Client: Which surface of VirK, a protein from Gammaproteobacteria, does this 64-residue minibinder cover?

Target: MKTSKTLQMACVAALCSMAIAATAETTQTLDDILPYGRSLKTVESLVNALENGAIVNASVDLSACTRQDGGTASQTRGGLTVSPYRLQADGTLSFSDSHFTVSTRSGTPMPIMQFLRYSVKPEGAITVTSFIFSVPDYRLTSEVGFDCAINDGVSFHAAY

Starting binder: SLEEMLKDPAGFKARLKDNPELSMDVFKFNEKAGGSFDLAAFLKEIGMTLEEFFQKFQEYLISQ

Predicted starting complex, target first:
């Protein structure tokens, strides 16, 4: 009679212990299990992901960056896939994107062609350079640099 | 000597293939020309689409 109850208590305790251990092993942060890209929070992890063939997306918010010319902060937000890219011998990662879009900067909607160059230093500093060309004559009308940093104006996620 | 290279359309296109920085030189020339240079006509003369030319410019940008 007493031996039977003690054995039942031991079995329950063992099951609770295994359930706790299994729960602890499978517990992850919400960011690790959501159906969206894995955050690449360091330049090292970003470069490793690219070199191992991961698809990497950059999220851009230039309002978090400092204009090099001291002008009014940009409100540009966007995204791009990091491809093609170049990794330089000094560890600098370079990539670019282009947009045919409309600018209202002049107070009138105007078609433009914009190029953005991204330069990611190993220490996490990121320079974004915006080149704007008028349409249809494609004259360079603006060349503005932005000082950003990884996770501060530009962030990266791997989709695999 | 950019002006001399622009007088030889086939030669310029061949140079641009291996020297994407020439795309920026053309844009700077176009800016300085103040409307007297017709970029679209030039690209047509060298047998290059605007898209192909912009691809060379992107190659230049990422090589920096």
């Amino acid at each position: 009679m007493k031996t039977s109850k003690t054995l039942q208590m031991a079995c329950v305790a063992a099951l609770c212990s295994m359930a706790i251990a299994a729960t602890a092993e499978t517990t992850q942060t919400l960011d690790d299990i959501l159906p969206y890209g894995r955050s690449l929070k360091t330049v090292e992890s970003l470069v490793n992901a690219l070199e191992n063939g991961a698809i990497v997306n950059a999220s851009v918010d230039l309002s978090a960056c400092t204009r090099q010319d001291g002008g009014t902060a940009s409100q540009t937000r966007g995204g791009l896939t990091v491809s093609p890219y170049r990794l330089q011998a000094d560890g600098t990662l370079s990539f670019s994107d282009s947009h045919f879009t409309v600018s209202t900067r002049s107070g009138t909607p105007m078609p433009i062609m914009q190029f953005l160059r991204y330069s990611v230093k190993p220490e996490g500093a990121i320079t974004v350079t915006s080149f704007i060309f008028s349409v249809p004559d494609y004259r360079l009308t603006s060349e503005v640099g932005f000082d950003c940093a990884i996770n501060d104006g530009v962030s990266f996620h791997a989709a695999y | 000597s950019l002006e001399e290279m622009l007088k030889d359309p086939a030669g310029f296109k061949a140079r641009l293939k291996d020297n994407p920085e020439l795309s920026m030189d053309v844009f700077k020339f176009n800016e300085k020309a103040g409307g007297s240079f017709d970029l679209a006509a030039f690209l047509k003369e060298i047998g290059m689409t605007l898209e192909e030319f912009f691809q060379k410019f992107q190659e230049y940008l990422i090589s920096q």

Consultant: It covers a face of strands and the loops beside them. Binder F54, F57 and L61 lie across a patch formed by target M113, F115, F131 and F133, while binder N30 reaches the loop holding D137 and Y138. Throughout, residues numbered up to 64 are the binder's, and higher numbers are the target's. All structures and binding effects here are computed rather than measured, and may be mistaken.

Client: What does A40→L do? The alanine, in helix 4, has no lasting contact with the target.

Consultant: It is expected to help. Leucine reaches Y138, probably adding nonpolar contact with a ring that alanine is too short to meet. This design becomes the incumbent, the best so far and the base for further edits.

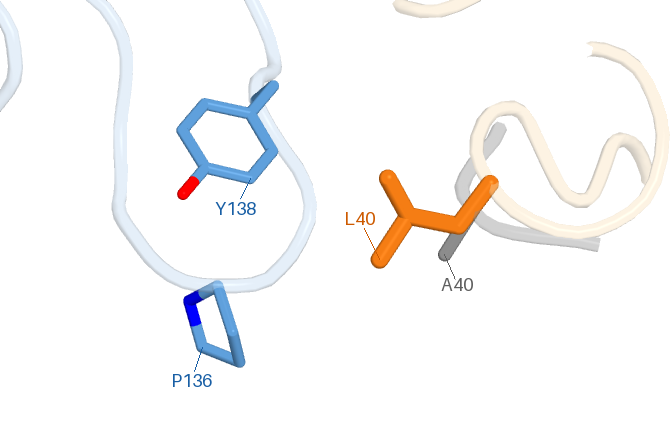
A40→L near target P136 and Y138, with the old side chain gray, the new one orange and target residues blue. Here and below, any dashes link polar atoms that lie close in one sampled model; the discussion ignores those that don't recur across predictions.

Client: And N30→Y in helix 3, where asparagine hydrogen-bonds to the backbone of D137 and Y138?

Consultant: The modelled interaction gets stronger, so Y30 is kept. Tyrosine retains the bond to D137 and lies against D137, Y138 and R139. Its ring likely covers the loop more fully, although L40 loses touch with Y138.

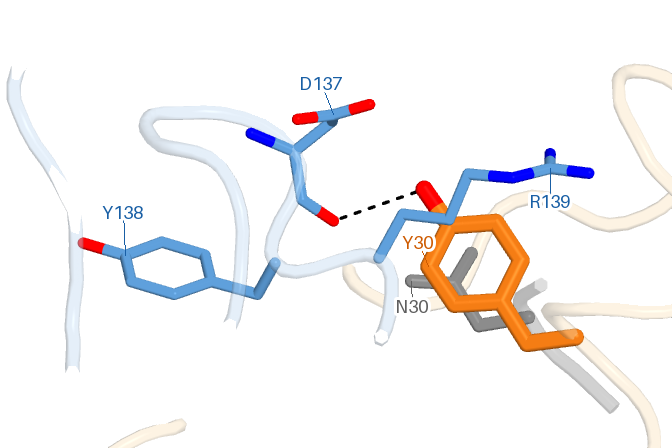
N30→Y beside target D137, Y138 and R139.

Client: F54, in helix 5, touches M113, F115, F133 and Y138. What about F54→V?

Consultant: That design is far less likely to bind, by the model, and has no reliable placement on the target. Valine is presumably too short to bridge the strands and the loop as the ring does. F54 stays.

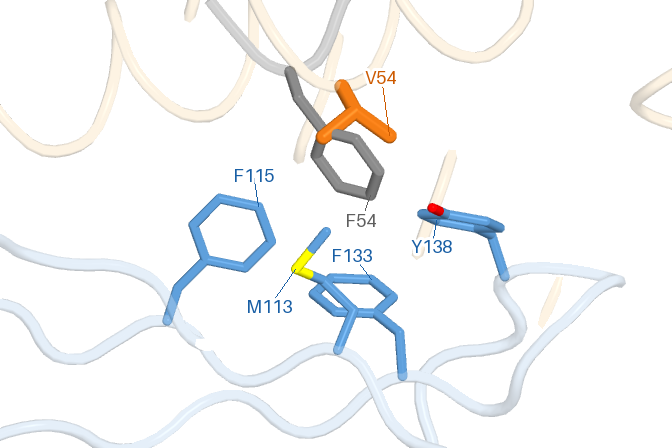
F54→V among target M113, F115, F133 and Y138.

Client: How does M24→R fare, given that methionine rests against F131?

Consultant: It is expected to hurt, and the incumbent stands. Arginine forms a salt bridge with E143 but leaves F131, and E31 loses a backbone hydrogen bond to R139. The ion pair may not repay the cost of drawing a charge out of water beside an aromatic patch.

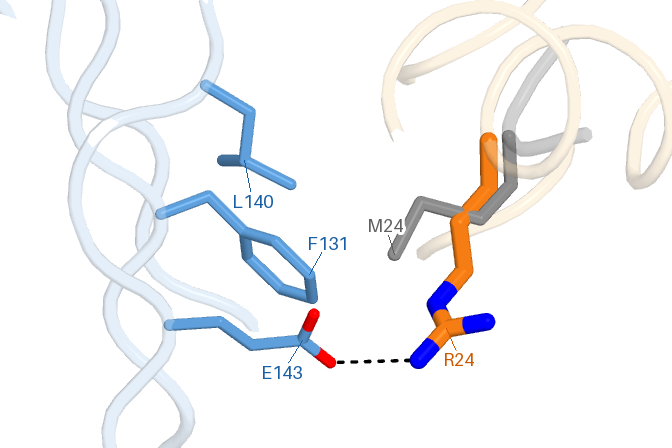
M24→R near target F131, L140 and E143.

Client: Suppose Y30→W comes with L61→T. Y30 lines the D137–R139 loop, while L61 touches S96, F115, R117 and F131 and has a backbone hydrogen bond to R117.

Consultant: The modelled interaction gets much weaker, with no dependable bound arrangement, so both are dropped. Tryptophan may crowd the loop, or threonine may leave a nonpolar site underfilled. The pairing prevents blaming either alone.

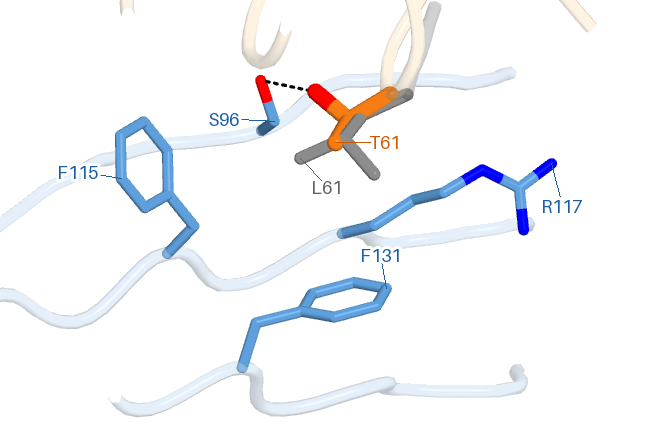
L61→T with target S96, F115, R117 and F131.

Client: What of M24→Y with F27→L? The old side chains touch F131 and F133, respectively.

Consultant: Together they are expected to help, and both enter the incumbent. Y24 lies against E143 and hydrogen-bonds to it, while L27 keeps the F133 contact. A neutral donor may suit that glutamate, or leucine may fit more comfortably, but their shares cannot be separated.

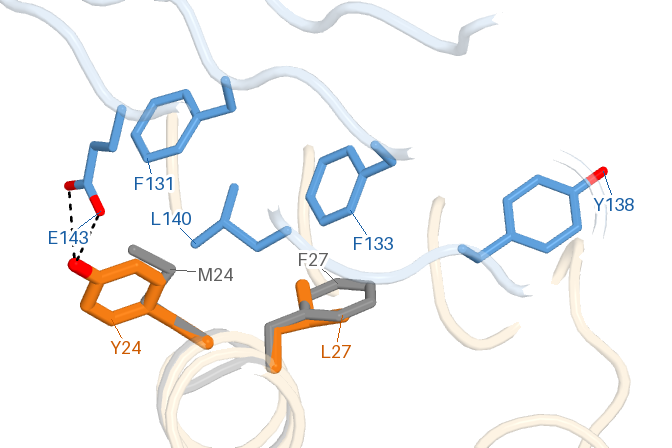
M24→Y and F27→L near target F131, F133, Y138, L140 and E143.

Client: L50 sits against Y138 early in helix 5. What happens with L50→P?

Consultant: Predicted binding is about the same, so the incumbent holds. Proline still meets Y138, and L40 regains that contact. Proline is often tolerated near the start of a helix, which may apply here.

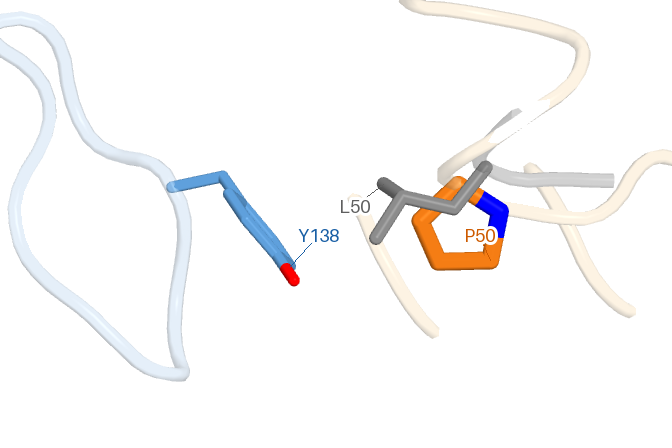
L50→P beside target Y138.

Client: And E52→Q, at a helix 5 position with no persistent target contact?

Consultant: The model sees essentially no difference, and the edit is set aside. Glutamine also stays clear of the target, so this charge probably matters little.

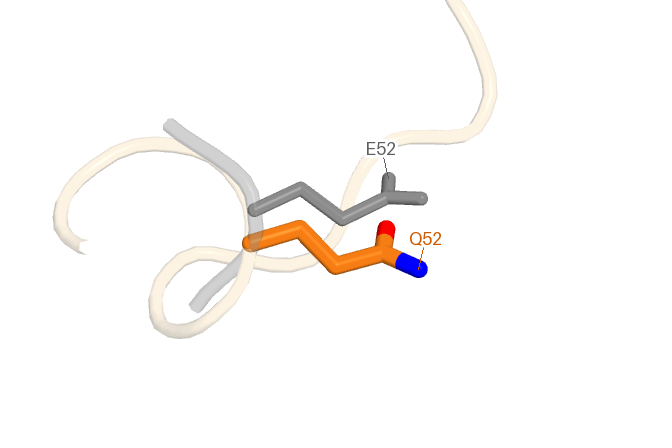
E52→Q, with no target residue close enough to be drawn.

Client: Now take E31→A, D38→S, L50→P and E52→Q together. E31 touches L140 and has a backbone hydrogen bond to R139, L50 meets Y138, and the other two have no regular contact.

Consultant: This design is more likely to bind, by the model, and all four are carried forward. A31 only grazes R139 and L140, P50 keeps Y138, and S38 and Q52 stay off the target. Elsewhere, Y24 gains F131, L40 gains Y138 and Y30 adds a backbone hydrogen bond to R139, while K28 loses a salt bridge with E143. Helix 3 may settle better, or shedding negative charge may help, but no single edit earns the credit.

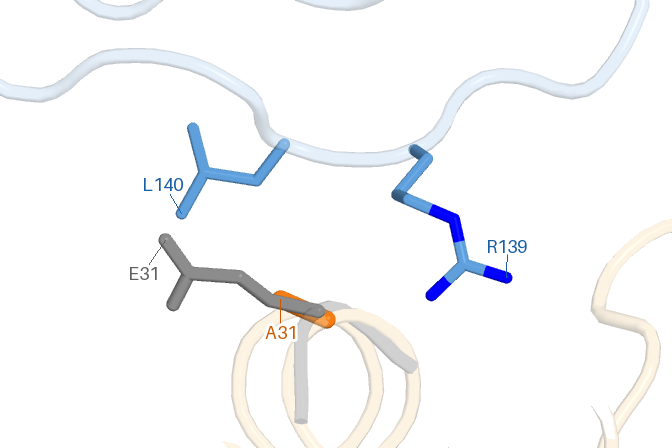
E31→A near target R139 and L140.

Client: What if Y24→M and Y30→N restore the starting residues? Y24 touches F131 and hydrogen-bonds to E143, and Y30 covers D137, Y138 and R139.

Consultant: The modelled interaction gets weaker, so the tyrosines remain. M24 keeps F131 but loses E143. N30 still hydrogen-bonds to the loop without lying along it. Together with the earlier N30→Y result, this suggests the ring supplies something hydrogen bonds alone do not.

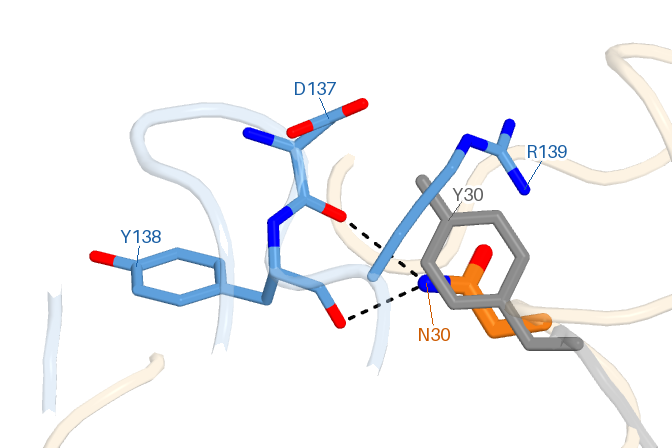
Y30→N beside target D137, Y138 and R139.

Client: L27 contacts F133. How does L27→I compare?

Consultant: It is expected to make little difference, and L27 stays. Isoleucine holds F133 and also reaches L140. Similar size and nonpolar character probably make the two interchangeable here.

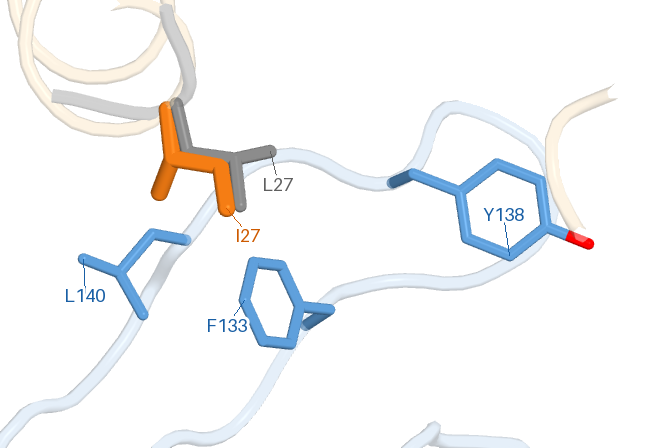
L27→I near target F133, Y138 and L140.

Client: And A31→I, where alanine just brushes R139 and L140?

Consultant: That is expected to hurt badly, so A31 is retained. Isoleucine gains contact with L140, while L61 loses S96. Those contacts hardly explain so large a drop. Since the longer glutamate was accommodated earlier, branching close to the backbone may be the trouble, disturbing how helix 3 sits.

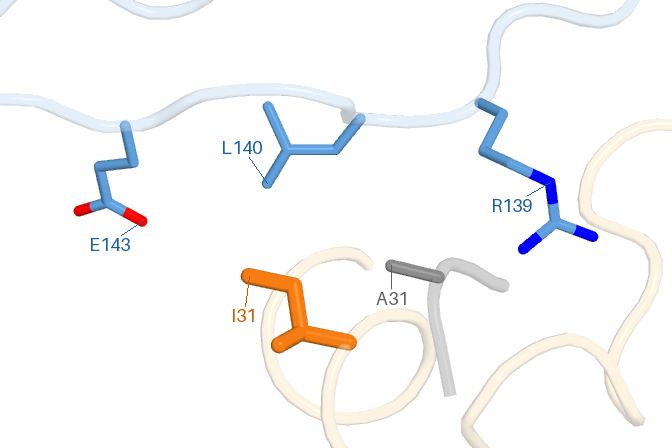
A31→I near target R139, L140 and E143.

Client: Consider L27→M, Y30→I, I62→L and S63→D. L27 meets F133, Y30 lines the loop, I62 touches P84, Y85, R86 and F95, and S63 skims R86 and Q88.

Consultant: By the model, binding becomes far less likely, and none is adopted. M27 keeps F133 and D63 forms a salt bridge with R86, but L62 loses Y85 and I30 scarcely reaches even R139. Losing the tyrosine's hold on the loop is a plausible cause, though it is not isolated.

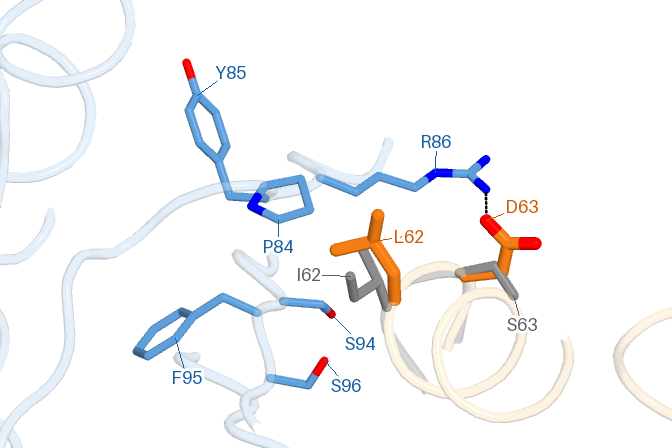
I62→L and S63→D near target P84, Y85, R86, S94, F95 and S96.

Client: What does L27→A do to the position facing F133?

Consultant: The modelled interaction gets weaker, leaving the incumbent in place. Alanine still touches F133 and reaches L140, but Y30 loses its hydrogen bond to D137 and its contacts with Y138 and R139. A larger side chain at 27 seems to keep the helix positioned for Y30.

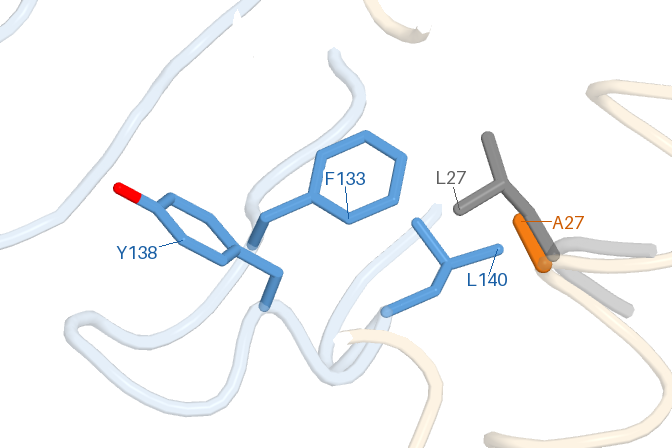
L27→A near target F133, Y138 and L140.

Client: How about Q52→E with F57→Y? Q52 is away from the target, while F57 nestles among F115, F131 and F133.

Consultant: The pair is expected to hurt greatly and is discarded, with no trustworthy complex emerging. Because the reverse edit at 52 was neutral alone, F57→Y is the likelier cause. Its hydroxyl may be forced among nonpolar rings without a bonding partner.

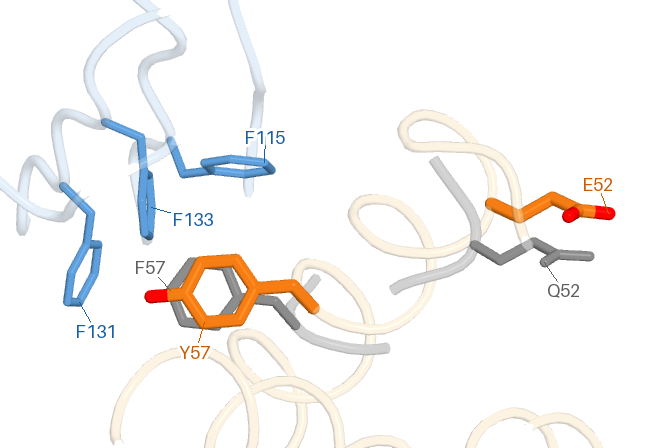
F57→Y and Q52→E, with target F115, F131 and F133.

Client: What follows from A31→E, G35→R, I62→Y and S63→Q? A31, G35 and S63 make only glancing contacts, and I62 lies against P84, Y85, R86 and F95.

Consultant: This design is less likely to bind, by the model, so the incumbent is unchanged. E31 touches L140, R35 finds no lasting partner, and Q63 makes a backbone hydrogen bond to R86. Y62 keeps P84 and F95 but loses Y85 and R86. The ring may fit that site poorly, though any of the edits could contribute.

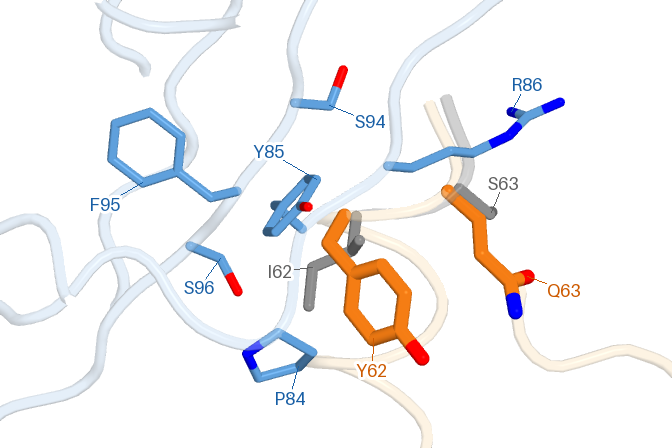
I62→Y and S63→Q near target P84, Y85, R86, S94, F95 and S96.

Client: And L27→F, Y30→L, A31→V and G34→N together? L27 meets F133, Y30 bonds to the loop, and A31 and G34 lightly touch R139.

Consultant: The modelled interaction gets far weaker, with no convincing way to dock, and all are rejected. Leucine cannot supply tyrosine's side-chain hydrogen bond, and valine branches near the backbone as isoleucine does. Either could matter, but the cause remains unresolved.

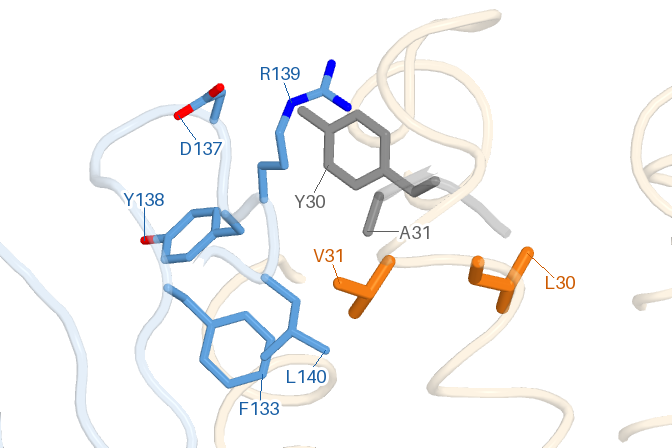
Y30→L and A31→V, laid onto the earlier design's pose, with target F133, D137, Y138, R139 and L140.

Client: S63 has only faint contact with R86 and Q88. What about S63→L?

Consultant: It is expected neither to help nor to hurt appreciably, so S63 remains. Leucine rests against R86, but contact at this edge of the interface probably adds little.

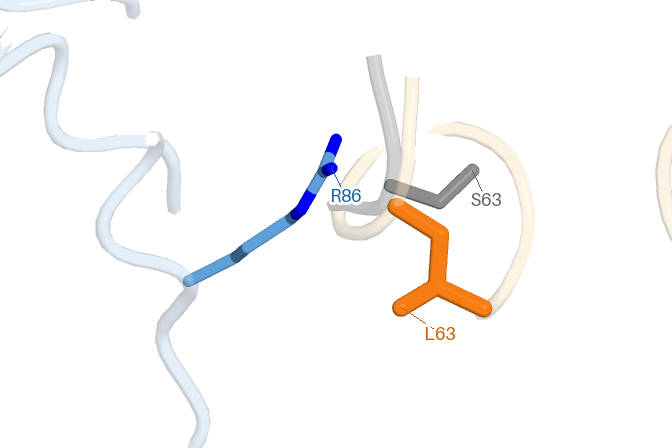
S63→L beside target R86.

Client: Which design comes out best overall?

Consultant: The incumbent carrying M24→Y, F27→L, N30→Y, E31→A, D38→S, A40→L, L50→P and E52→Q. By the model, it is far more likely to bind than the starting design, and its interface is predicted with confidence.

Final binder: SLEEMLKDPAGFKARLKDNPELSYDVLKFYAKAGGSFSLLAFLKEIGMTPEQFFQKFQEYLISQ

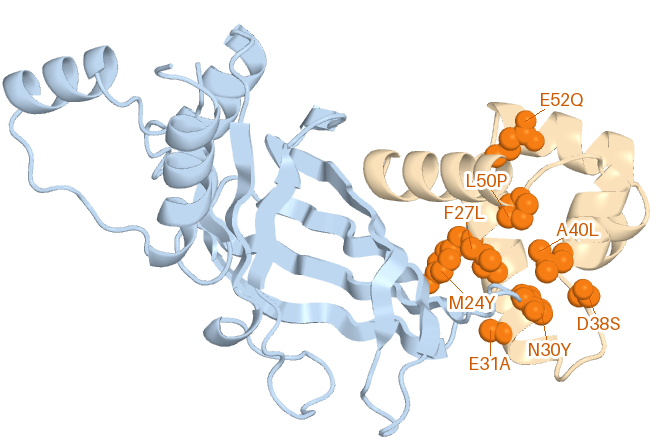
The whole final complex, with the target pale blue, the binder pale orange and side chains that differ from the start as orange spheres.

Client: What does this target want from a binder?

Consultant: The predictions favor a nonpolar core from helix 5, with phenylalanines at 54 and 57 and leucine at 61 covering target M113, F115, F131 and F133. The evidence is most direct for F54, since the other two changed only alongside further edits. I62 extends the contact toward P84 and F95, while Q58 and Q64 hydrogen-bond to S96, Q88 and R117.

On helix 3, they favor tyrosine at 30, which both covers and bonds to the D137–R139 loop, supported by leucine or isoleucine at 27 against F133. The best design also has tyrosine at 24, spanning F131 and E143, and alanine at 31. Leucine at 40 and either leucine or proline at 50 give Y138 nonpolar neighbors, while 52 and 63 appear tolerant.

The predictions argue against shrinking 54 or putting alanine at 27, arginine at 24 or isoleucine at 31, and probably against a hydroxyl at 57 or giving up Y30. They also discourage pursuing salt bridges at the expense of close fit, since the designs that add one at 24 or 63 are both expected to bind less well.